# Shaping a minibinder for a Hahella pyrophosphokinase

The target is 2-amino-4-hydroxy-6-hydroxymethyldihydropteridine pyrophosphokinase from Hahella, an enzyme of folate biosynthesis. The site is mostly loops, with neighboring strands and helices, and mixes charged side chains with aromatic rings.

Target sequence: MTICYVGLGSNLSQPEQQLRQALSALKDISGVQLLQASSLYRSAPLGAPDQPWYVNAVAQLETSLEPLALLRELQTIENSQGRVRQGERWSPRTLDLDLLLFGEQTIDSEALTVPHYAMHERNFVIFPLAEIAPSCVIPGIGSISALLATLPQEGIERME

Starting minibinder, 92 residues: SLTLEEAFDEVLRLLRRGKVRAAHKVFLRYIRDEARERGLRRRSIEALKEVFWELEREARREGYRNVDDEFAREMKEEFLRRAREVFRRAAQ

This is the structural model for those sequences.
């Protein structure tokens, strides 16, 4: 059994509902238990003020699955919540699920990078993660508290 | 130094060969050079990185071996469109 963390994000088709629906779907994965989830956070889109705001959260899971097996389950959930517009490959998906951390493992393959390769730069990942795992240390990167001190607080806010 | 279009062509070439780490390094090196040359603020640098990560994520979901010429052309066009908007906003 391994503790892992998943990032959730959406900015389309009722993004709060998309995230709550995704959290429910995570509970249904065989071999996975949802231990807790952060509050929802909303963040302003970078450089494009006319785009919808994002809603983000982080989920803490306990799993018996191997990392690639868990990744496939996450992709299944993403695909089931899909896209609302036909034929638009580059439009945002309704839901993004990212495997952030998998125990203390470092994974570096074509299919999967863990710790997630961009998480340390993303306030919309680090702020929710710090809420539920304040003592977390990201392998090869550093502590959550150190990252919080360097990441901008502007353009992100905790929802209720 | 490479132009935006030349840098992204090299990135796509590397991604299609499964050279994901090399592609990321080329992109990050290009962004560092552009930030220095244009005097970009941190927000603009972050915006460019997020544009790339969003598009690269779609390529990863497709499987890099499934990125054909049409996919690559579309990805490049979308990146150039979004990146030029970032540069335009940074210059005002």
């Amino acid at each position: 059994m391994t503790i892992c963390y998943v990032g959730l994000g959406s900015n389309l088709s009722q993004p709060e509902q998309q995230l709550r629906q995704a959290l429910s779907a995570l509970k249904d994965i065989s071999g996975v238990q949802l231990l807790q989830a952060s509050s929802l956070y909303r963040s302003a889109p970078l450089g494009a003020p006319d785009q919808p705001w994002y809603v983000n959260a982080v989920a803490q899971l306990e799993t018996s699955l191997e990392p690639l097996a868990l990744l496939r389950e996450l992709q299944t959930i993403e695909n089931s919540q899909g896209r609302v517009r036909q034929g638009e490959r580059w439009s945002p998906r309704t839901l993004d699920l990212d495997l952030l951390l998998f125990g203390e493992q470092t994974i570096d393959s074509e299919a999967l990078t863990v710790p997630h390769y961009a998480m340390h730069e993303r306030n919309f990942v680090i702020f929710p993660l710090a809420e539920i795992a304040p003592s977390c240390v990201i392998p090869g990167i550093g502590s959550i508290s150190a990252l919080l001190a360097t990441l901008p607080q502007e353009g992100i806010e905790r929802m209720e | 130094s490479l132009t935006l279009e030349e840098a992204f062509d090299e990135v796509l070439r590397l991604l299609r060969r499964g050279k994901v780490r090399a592609a990321h390094k080329v992109f990050l090196r290009y962004i560092r050079d552009e930030a220095r040359e244009r005097g970009l603020r941190r927000r603009s640098i972050e915006a460019l990185k997020e544009v790339f990560w969003e598009l690269e994520r779609e390529a990863r979901r497709e499987g890099y071996r499934n990125v054909d010429d049409e996919f690559a052309r579309e990805m490049k066009e979308e990146f150039l469109r979004r990146a030029r908007e970032v540069f335009r906003r940074a210059a005002q």

All structures and binding outcomes here come from computation, not experiment. Each mutant is built on and compared with the baseline, the best design so far. Residues belong to the binder unless marked as the target's.

## The target's Trp90 loop and the Glu121 edge

The first mutant is p.Leu55Trp/p.Glu58Trp, in helix 3. Both original residues rest against target Trp90, and Glu58 also forms a salt bridge with target Arg93. The mutant is predicted to bind much more weakly. No reliable pose emerges; the bulky rings may crowd the loop, and a charge pair is sacrificed.

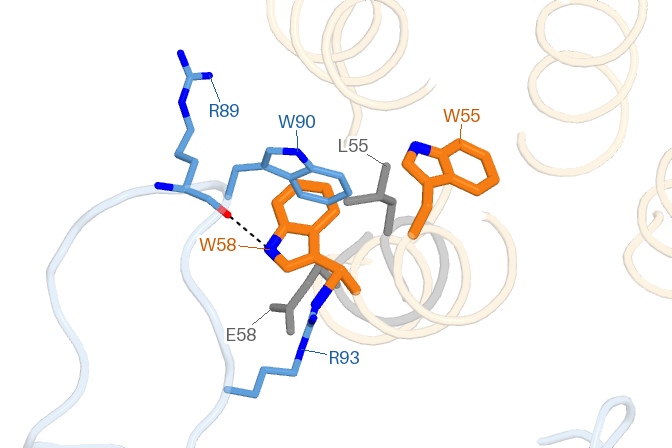
p.Leu55Trp/p.Glu58Trp near target Arg89, Trp90 and Arg93, with old side chains gray, new ones orange and target residues blue. In every panel, a dashed line is a polar contact in that particular model; the text counts only contacts that most of the models share.

In p.His24Tyr/p.Met75Leu, His24 of helix 2 starts without a steady partner, while Met75 of helix 4 lies against target Trp90. This is a poorer predicted binder. Tyr24 hydrogen-bonds to target Glu121 and Leu75 still meets the tryptophan, but Leu55 and Arg82 let go of it. That loosening may outweigh the new bond.

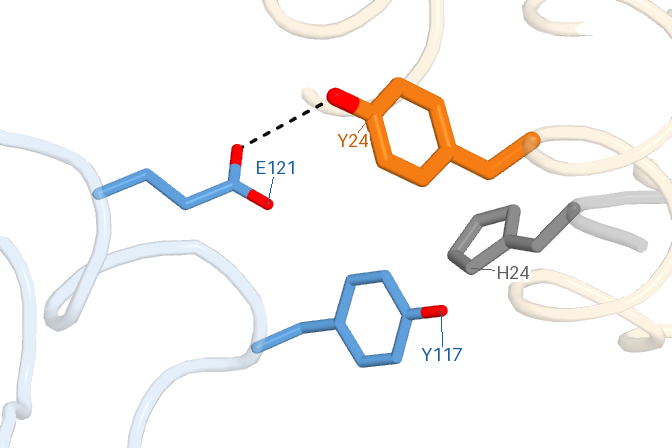
p.His24Tyr with target Tyr117 and Glu121.

Next, p.Lys49Asn/p.Arg89His replaces a helix 3 lysine paired with target Glu121 and a helix 4 arginine lying on target Pro49. It is far less likely to bind, by the model. Its placement is uncertain, but neutral asparagine cannot keep the salt bridge, and histidine has less reach than arginine.

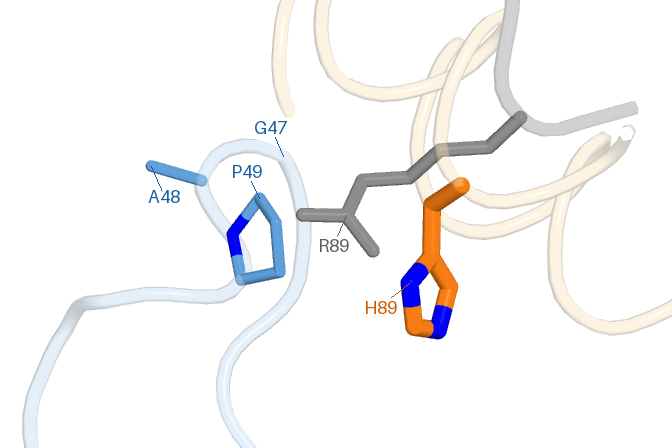
p.Arg89His with target Gly47, Ala48 and Pro49.

The mutant p.Phe71Tyr/p.Arg89Gln alters helix 4, where Phe71 packs against target Arg89 and Trp90, and the binder's Arg89 against target Pro49. It is predicted to bind worse. Tyr71 hydrogen-bonds to target Trp90 and Gln89 keeps the proline contact, yet Tyr71 no longer packs on the target's arginine, and Leu55 and Arg82 leave the tryptophan. The hydroxyl may disturb the fit.

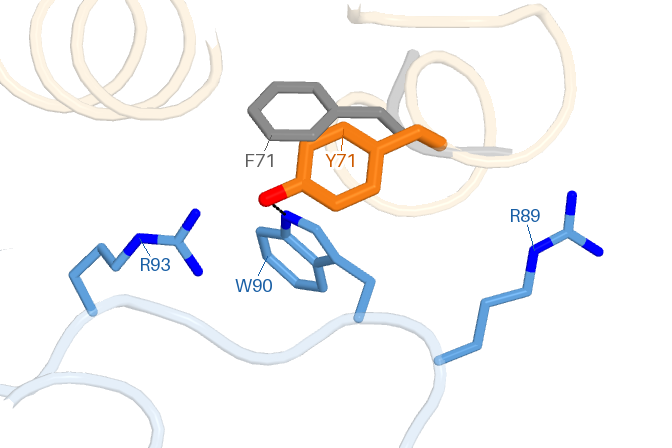
p.Phe71Tyr with target Arg89, Trp90 and Arg93, the old binder overlaid on the new pose.

The same ring change appears in p.Phe71Tyr/p.Glu78Arg, alongside another helix 4 residue that leans on target Trp90. The pair is predicted to impair binding severely, with no dependable pose. Adding positive charge beside an arginine-rich loop could explain the steeper fall.

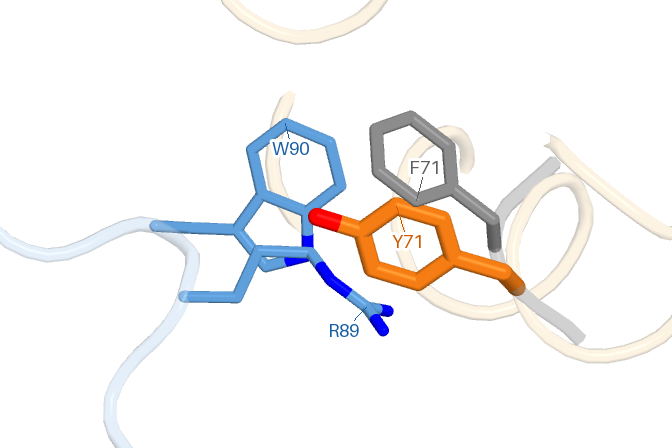
p.Phe71Tyr with target Arg89 and Trp90, overlaid on the baseline pose.

## Helix 3 and the charged center

In p.Arg57Glu/p.Glu74Asp, Arg57 of helix 3 initially bridges to target Glu78, Asp96 and Asp98, while Glu74 of helix 4 pairs with target Arg89 and touches target Trp90. The mutant is predicted to bind about as well as the baseline. Asp74 preserves those contacts. Glu57 sits near the like charge of target Asp98 but finds target Arg122, which may compensate for the lost bridges.

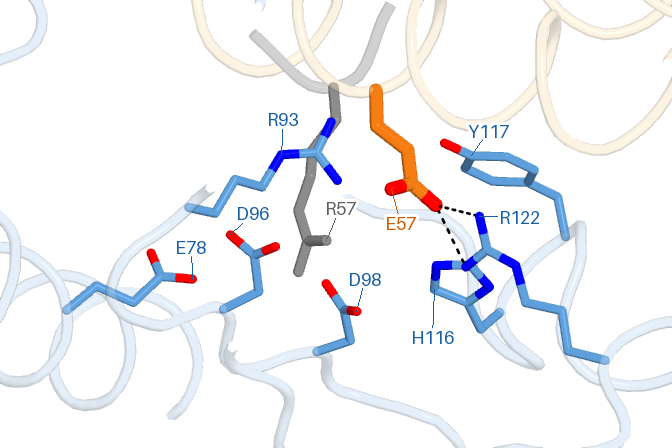
p.Arg57Glu with target Glu78, Asp96, Asp98 and Arg122.

With p.Lys49Glu/p.Arg61Trp, the lysine's bridge to target Glu121 is in play again. Arg61, also in helix 3, pairs with target Glu78 and lies against the like-charged target Arg93. This is a much poorer predicted binder, and it finds no clear position. Glu49 probably repels its former partner, while tryptophan cannot replace the other bridge.

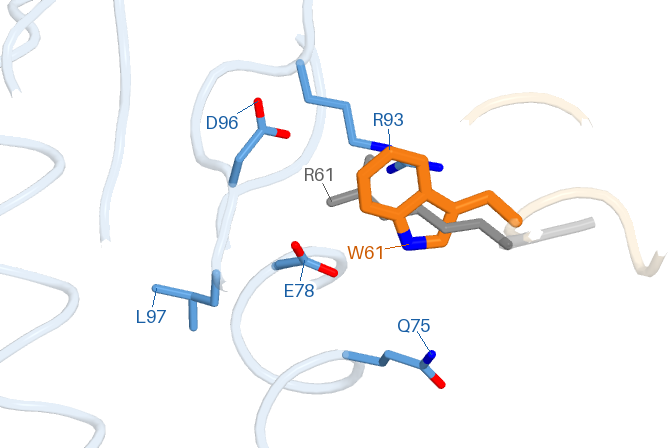
p.Arg61Trp with target Glu78, Arg93 and Asp96, overlaid on the baseline pose.

The mutant p.Glu54Trp/p.Glu56Gln replaces helix 3 glutamates that hydrogen-bond to target Tyr54 and Tyr117, respectively. It is predicted to bind more weakly. The pose shifts: Trp54 settles against target Trp90, and Gln56 has no lasting partner. Ring packing apparently does not repay the lost hydrogen bonds.

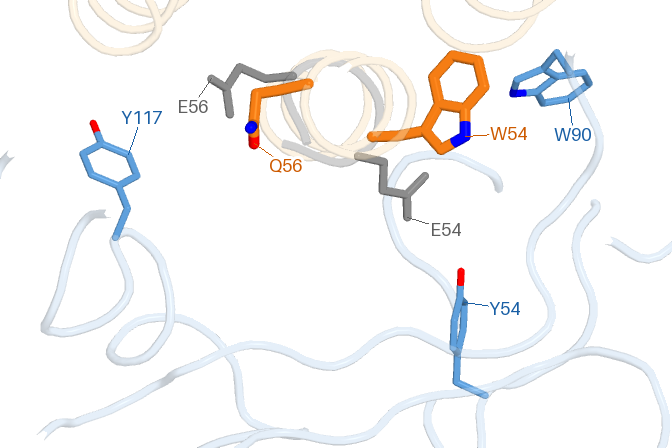
p.Glu54Trp/p.Glu56Gln with target Tyr54, Trp90 and Tyr117.

In p.Lys49Glu/p.Arg60Ile, the partner of target Glu121 is reversed in charge together with a change to Arg60, which lies along target Tyr117 from helix 3. The model makes binding far less likely and leaves the pose unresolved. Repulsion at position 49 is again plausible, so isoleucine's share is unknown.

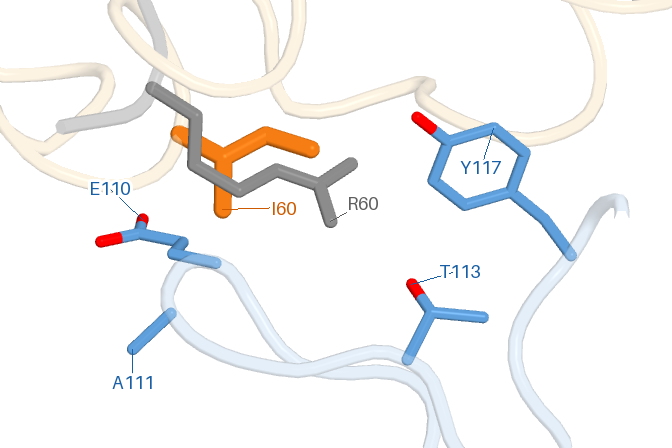
p.Arg60Ile with target Glu110, Thr113 and Tyr117.

Then p.Arg57Leu/p.Arg89Lys changes the arginine facing the target's acidic cluster and the one on target Pro49. It is predicted to bind far worse, without a credible pose. Unlike glutamate, leucine can pair with neither charge around position 57, although Lys89 may also contribute.

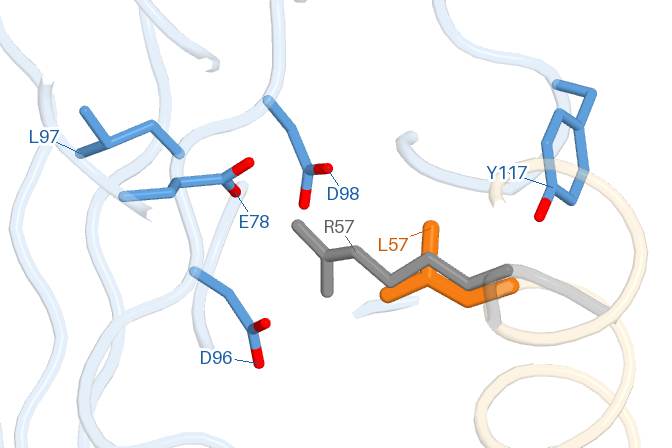
p.Arg57Leu with target Glu78, Asp96 and Asp98.

## Around the target's Tyr117

The mutant p.Gly18Asn/p.Glu56Lys combines a loop glycine that has no steady target contact with the glutamate bonded to target Tyr117. It is predicted to impair binding greatly, and no pose is trustworthy. Lysine cannot accept the tyrosine's hydrogen bond, and losing glycine might strain the binder's turn.

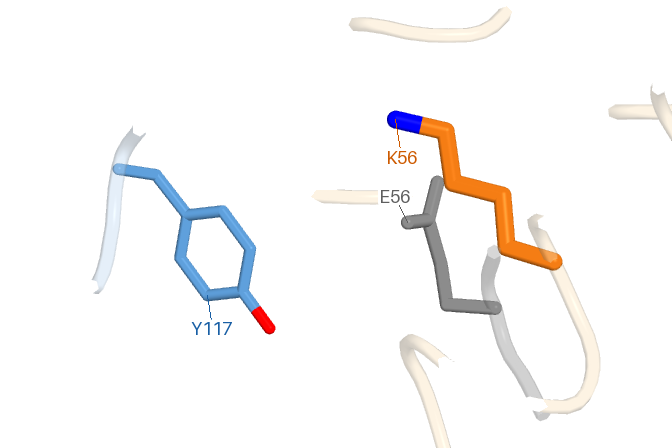
p.Glu56Lys with target Tyr117.

In p.Trp53Asp/p.Tyr64Ala, Trp53 of helix 3 starts against target Tyr117 and Ala118, while the loop residue Tyr64 only grazes target Glu110. The mutant is predicted to bind much more tightly and becomes the baseline. Asp53 hydrogen-bonds to target Tyr117 and forms a salt bridge with target Arg122; Ala64 has no steady contact.

The pose shifts, bringing Val20 onto target Tyr117 and Arg21 to target Thr113 and the backbone of target Val114, while Leu55, Arg60 and Glu74 give up some packing. A small acid seems to suit this polar spot and may let helix 2 approach, though neither change is tested alone.

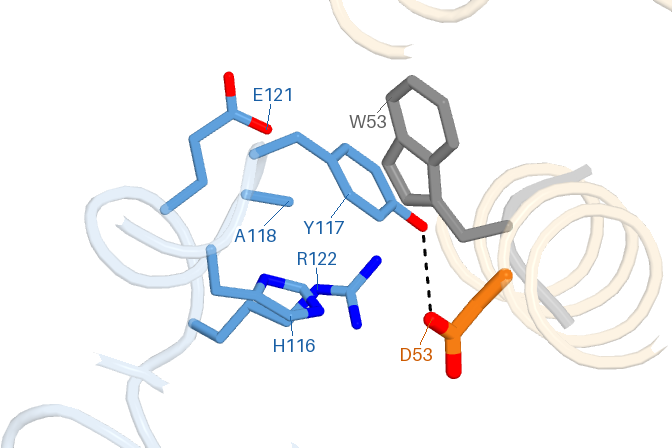
p.Trp53Asp with target Tyr117, Ala118 and Arg122.

## The flanks of the central helix

On this baseline, p.Val20Leu/p.Arg82Tyr alters a helix 2 valine nestled against target Thr113 and Tyr117, and a helix 4 arginine bonded to the backbone of target Trp90. It is a far poorer predicted binder, with no settled pose. Leucine may be too large, and tyrosine may miss the backbone bond.

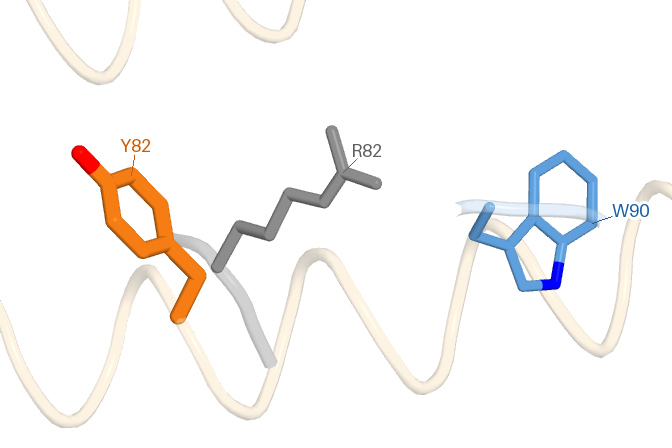
p.Arg82Tyr with target Trp90, overlaid on the baseline pose.

In p.Arg16Ile/p.Glu78Ser, Arg16 of helix 1 has no regular target partner, while Glu78 borders target Trp90. The mutant is predicted to bind much worse. Its pose is undetermined, but serine is probably too short to cover the ring.

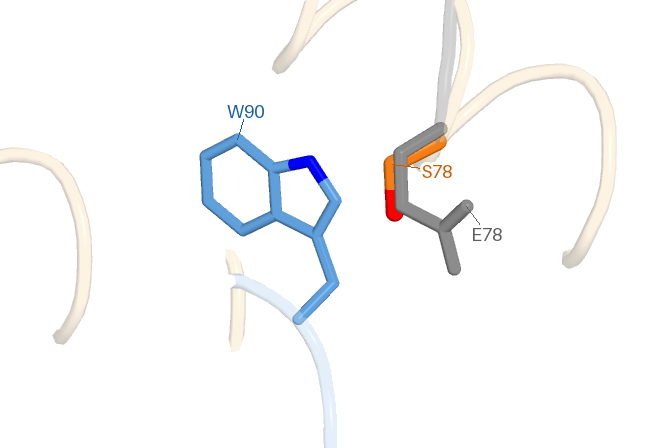
p.Glu78Ser with target Trp90, overlaid on the baseline pose.

Both changes in p.Ala47Gly/p.Arg61Thr fall in helix 3. Ala47 brushes target Leu46 and Gly47; Arg61 now bonds with target Glu78 and Asn79, near target Arg83 and Arg93. Binding is much less likely, by the model, which offers no firm placement. Both replacements tend to weaken helices, and threonine lacks arginine's reach and charge.

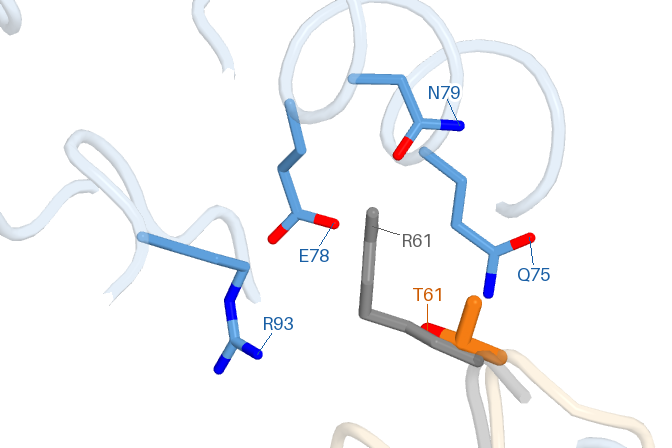
p.Arg61Thr with target Glu78, Asn79 and Arg93, overlaid on the baseline pose.

## Helices 1 and 2 and the outer contacts

The mutant p.Arg17Glu/p.Arg89Gln replaces a helix 1 arginine that skims target Glu110 and the helix 4 arginine now resting on target Ala48. It is predicted to bind far more weakly. In a shifted pose, Glu17 has no steady partner and Gln89 scarcely reaches target Pro49. Glu58 loses a bridge to target Arg83 and Phe79 leaves target Trp90, suggesting that edge changes can unsettle the center.

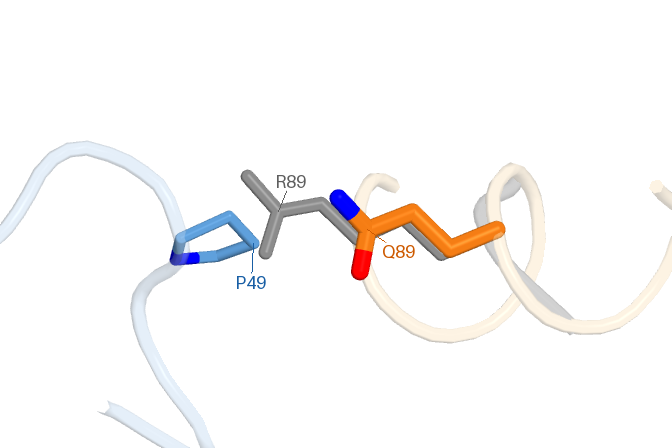
p.Arg89Gln with target Pro49, the old binder overlaid on the new pose.

In p.Arg17Tyr/p.Glu74Thr, the same lightly engaged arginine changes along with the glutamate paired with target Arg89. This is predicted to impair binding heavily, leaving no convincing pose. Threonine cannot maintain the salt bridge that aspartate kept, a likely contributor.

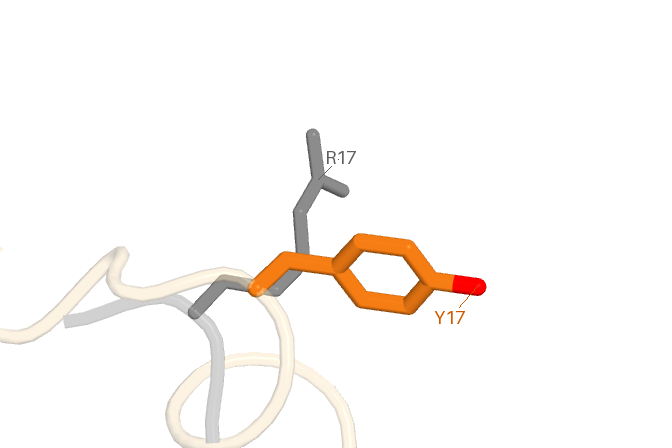
p.Arg17Tyr, overlaid on the baseline pose.

The mutant p.His24Tyr/p.Glu37Arg alters helix 2, where His24 now lies against target Tyr117 and Ala118, and Glu37 has no steady target contact. It is predicted to bind better and becomes the baseline. Tyr24 retains that packing and adds packing and a hydrogen bond with target Glu121, while Arg37 stays unengaged. Tyr24 made this bond in an earlier, weaker predicted binder too, so its value may depend on the shifted pose or the accompanying change.

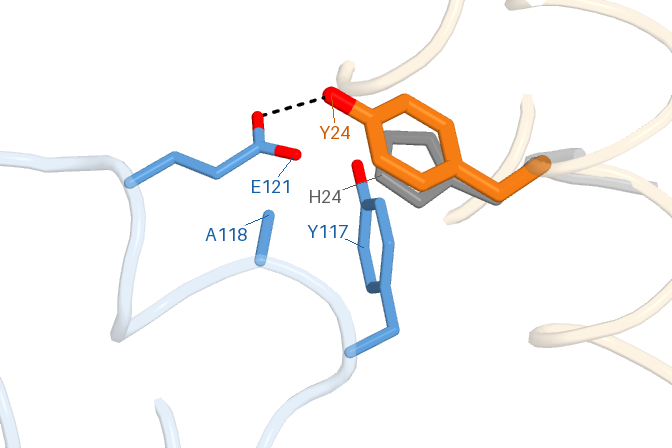
p.His24Tyr with target Tyr117, Ala118 and Glu121.

## The assembled interface

The best design carries p.His24Tyr/p.Glu37Arg/p.Trp53Asp/p.Tyr64Ala. It is predicted to bind far better than the starting design, with a confidently modelled interface.

Final sequence: SLTLEEAFDEVLRLLRRGKVRAAYKVFLRYIRDEARRRGLRRRSIEALKEVFDELEREARREGARNVDDEFAREMKEEFLRRAREVFRRAAQ

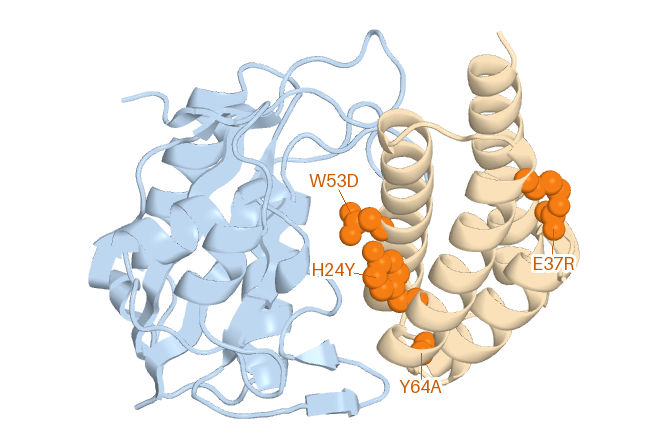
The final complex, target pale blue and binder pale orange, with side chains that differ from the start as orange spheres.

## What this target wants

The predictions favor surrounding target Tyr117 with a compact hydrophobic residue at 20, tyrosine at 24 and acids at 53 and 56, with Asp53 also reaching target Arg122. Lys49 complements target Glu121, and Arg21 engages target Asp108 and nearby backbone. Position 57 appears to accept either charge.

Around target Trp90, they favor Leu55, Met75 and Glu78 against the ring, Phe71 beside it, and acids at 58 and 74 for the target's arginines. Arginine appears worth keeping at binder positions 61 and 89.

They disfavor crowding target Trp90 with more tryptophans, removing the positive charge at 49, and trading salt bridges for neutral side chains. Because every mutant pairs two changes, these preferences for individual positions remain inferences.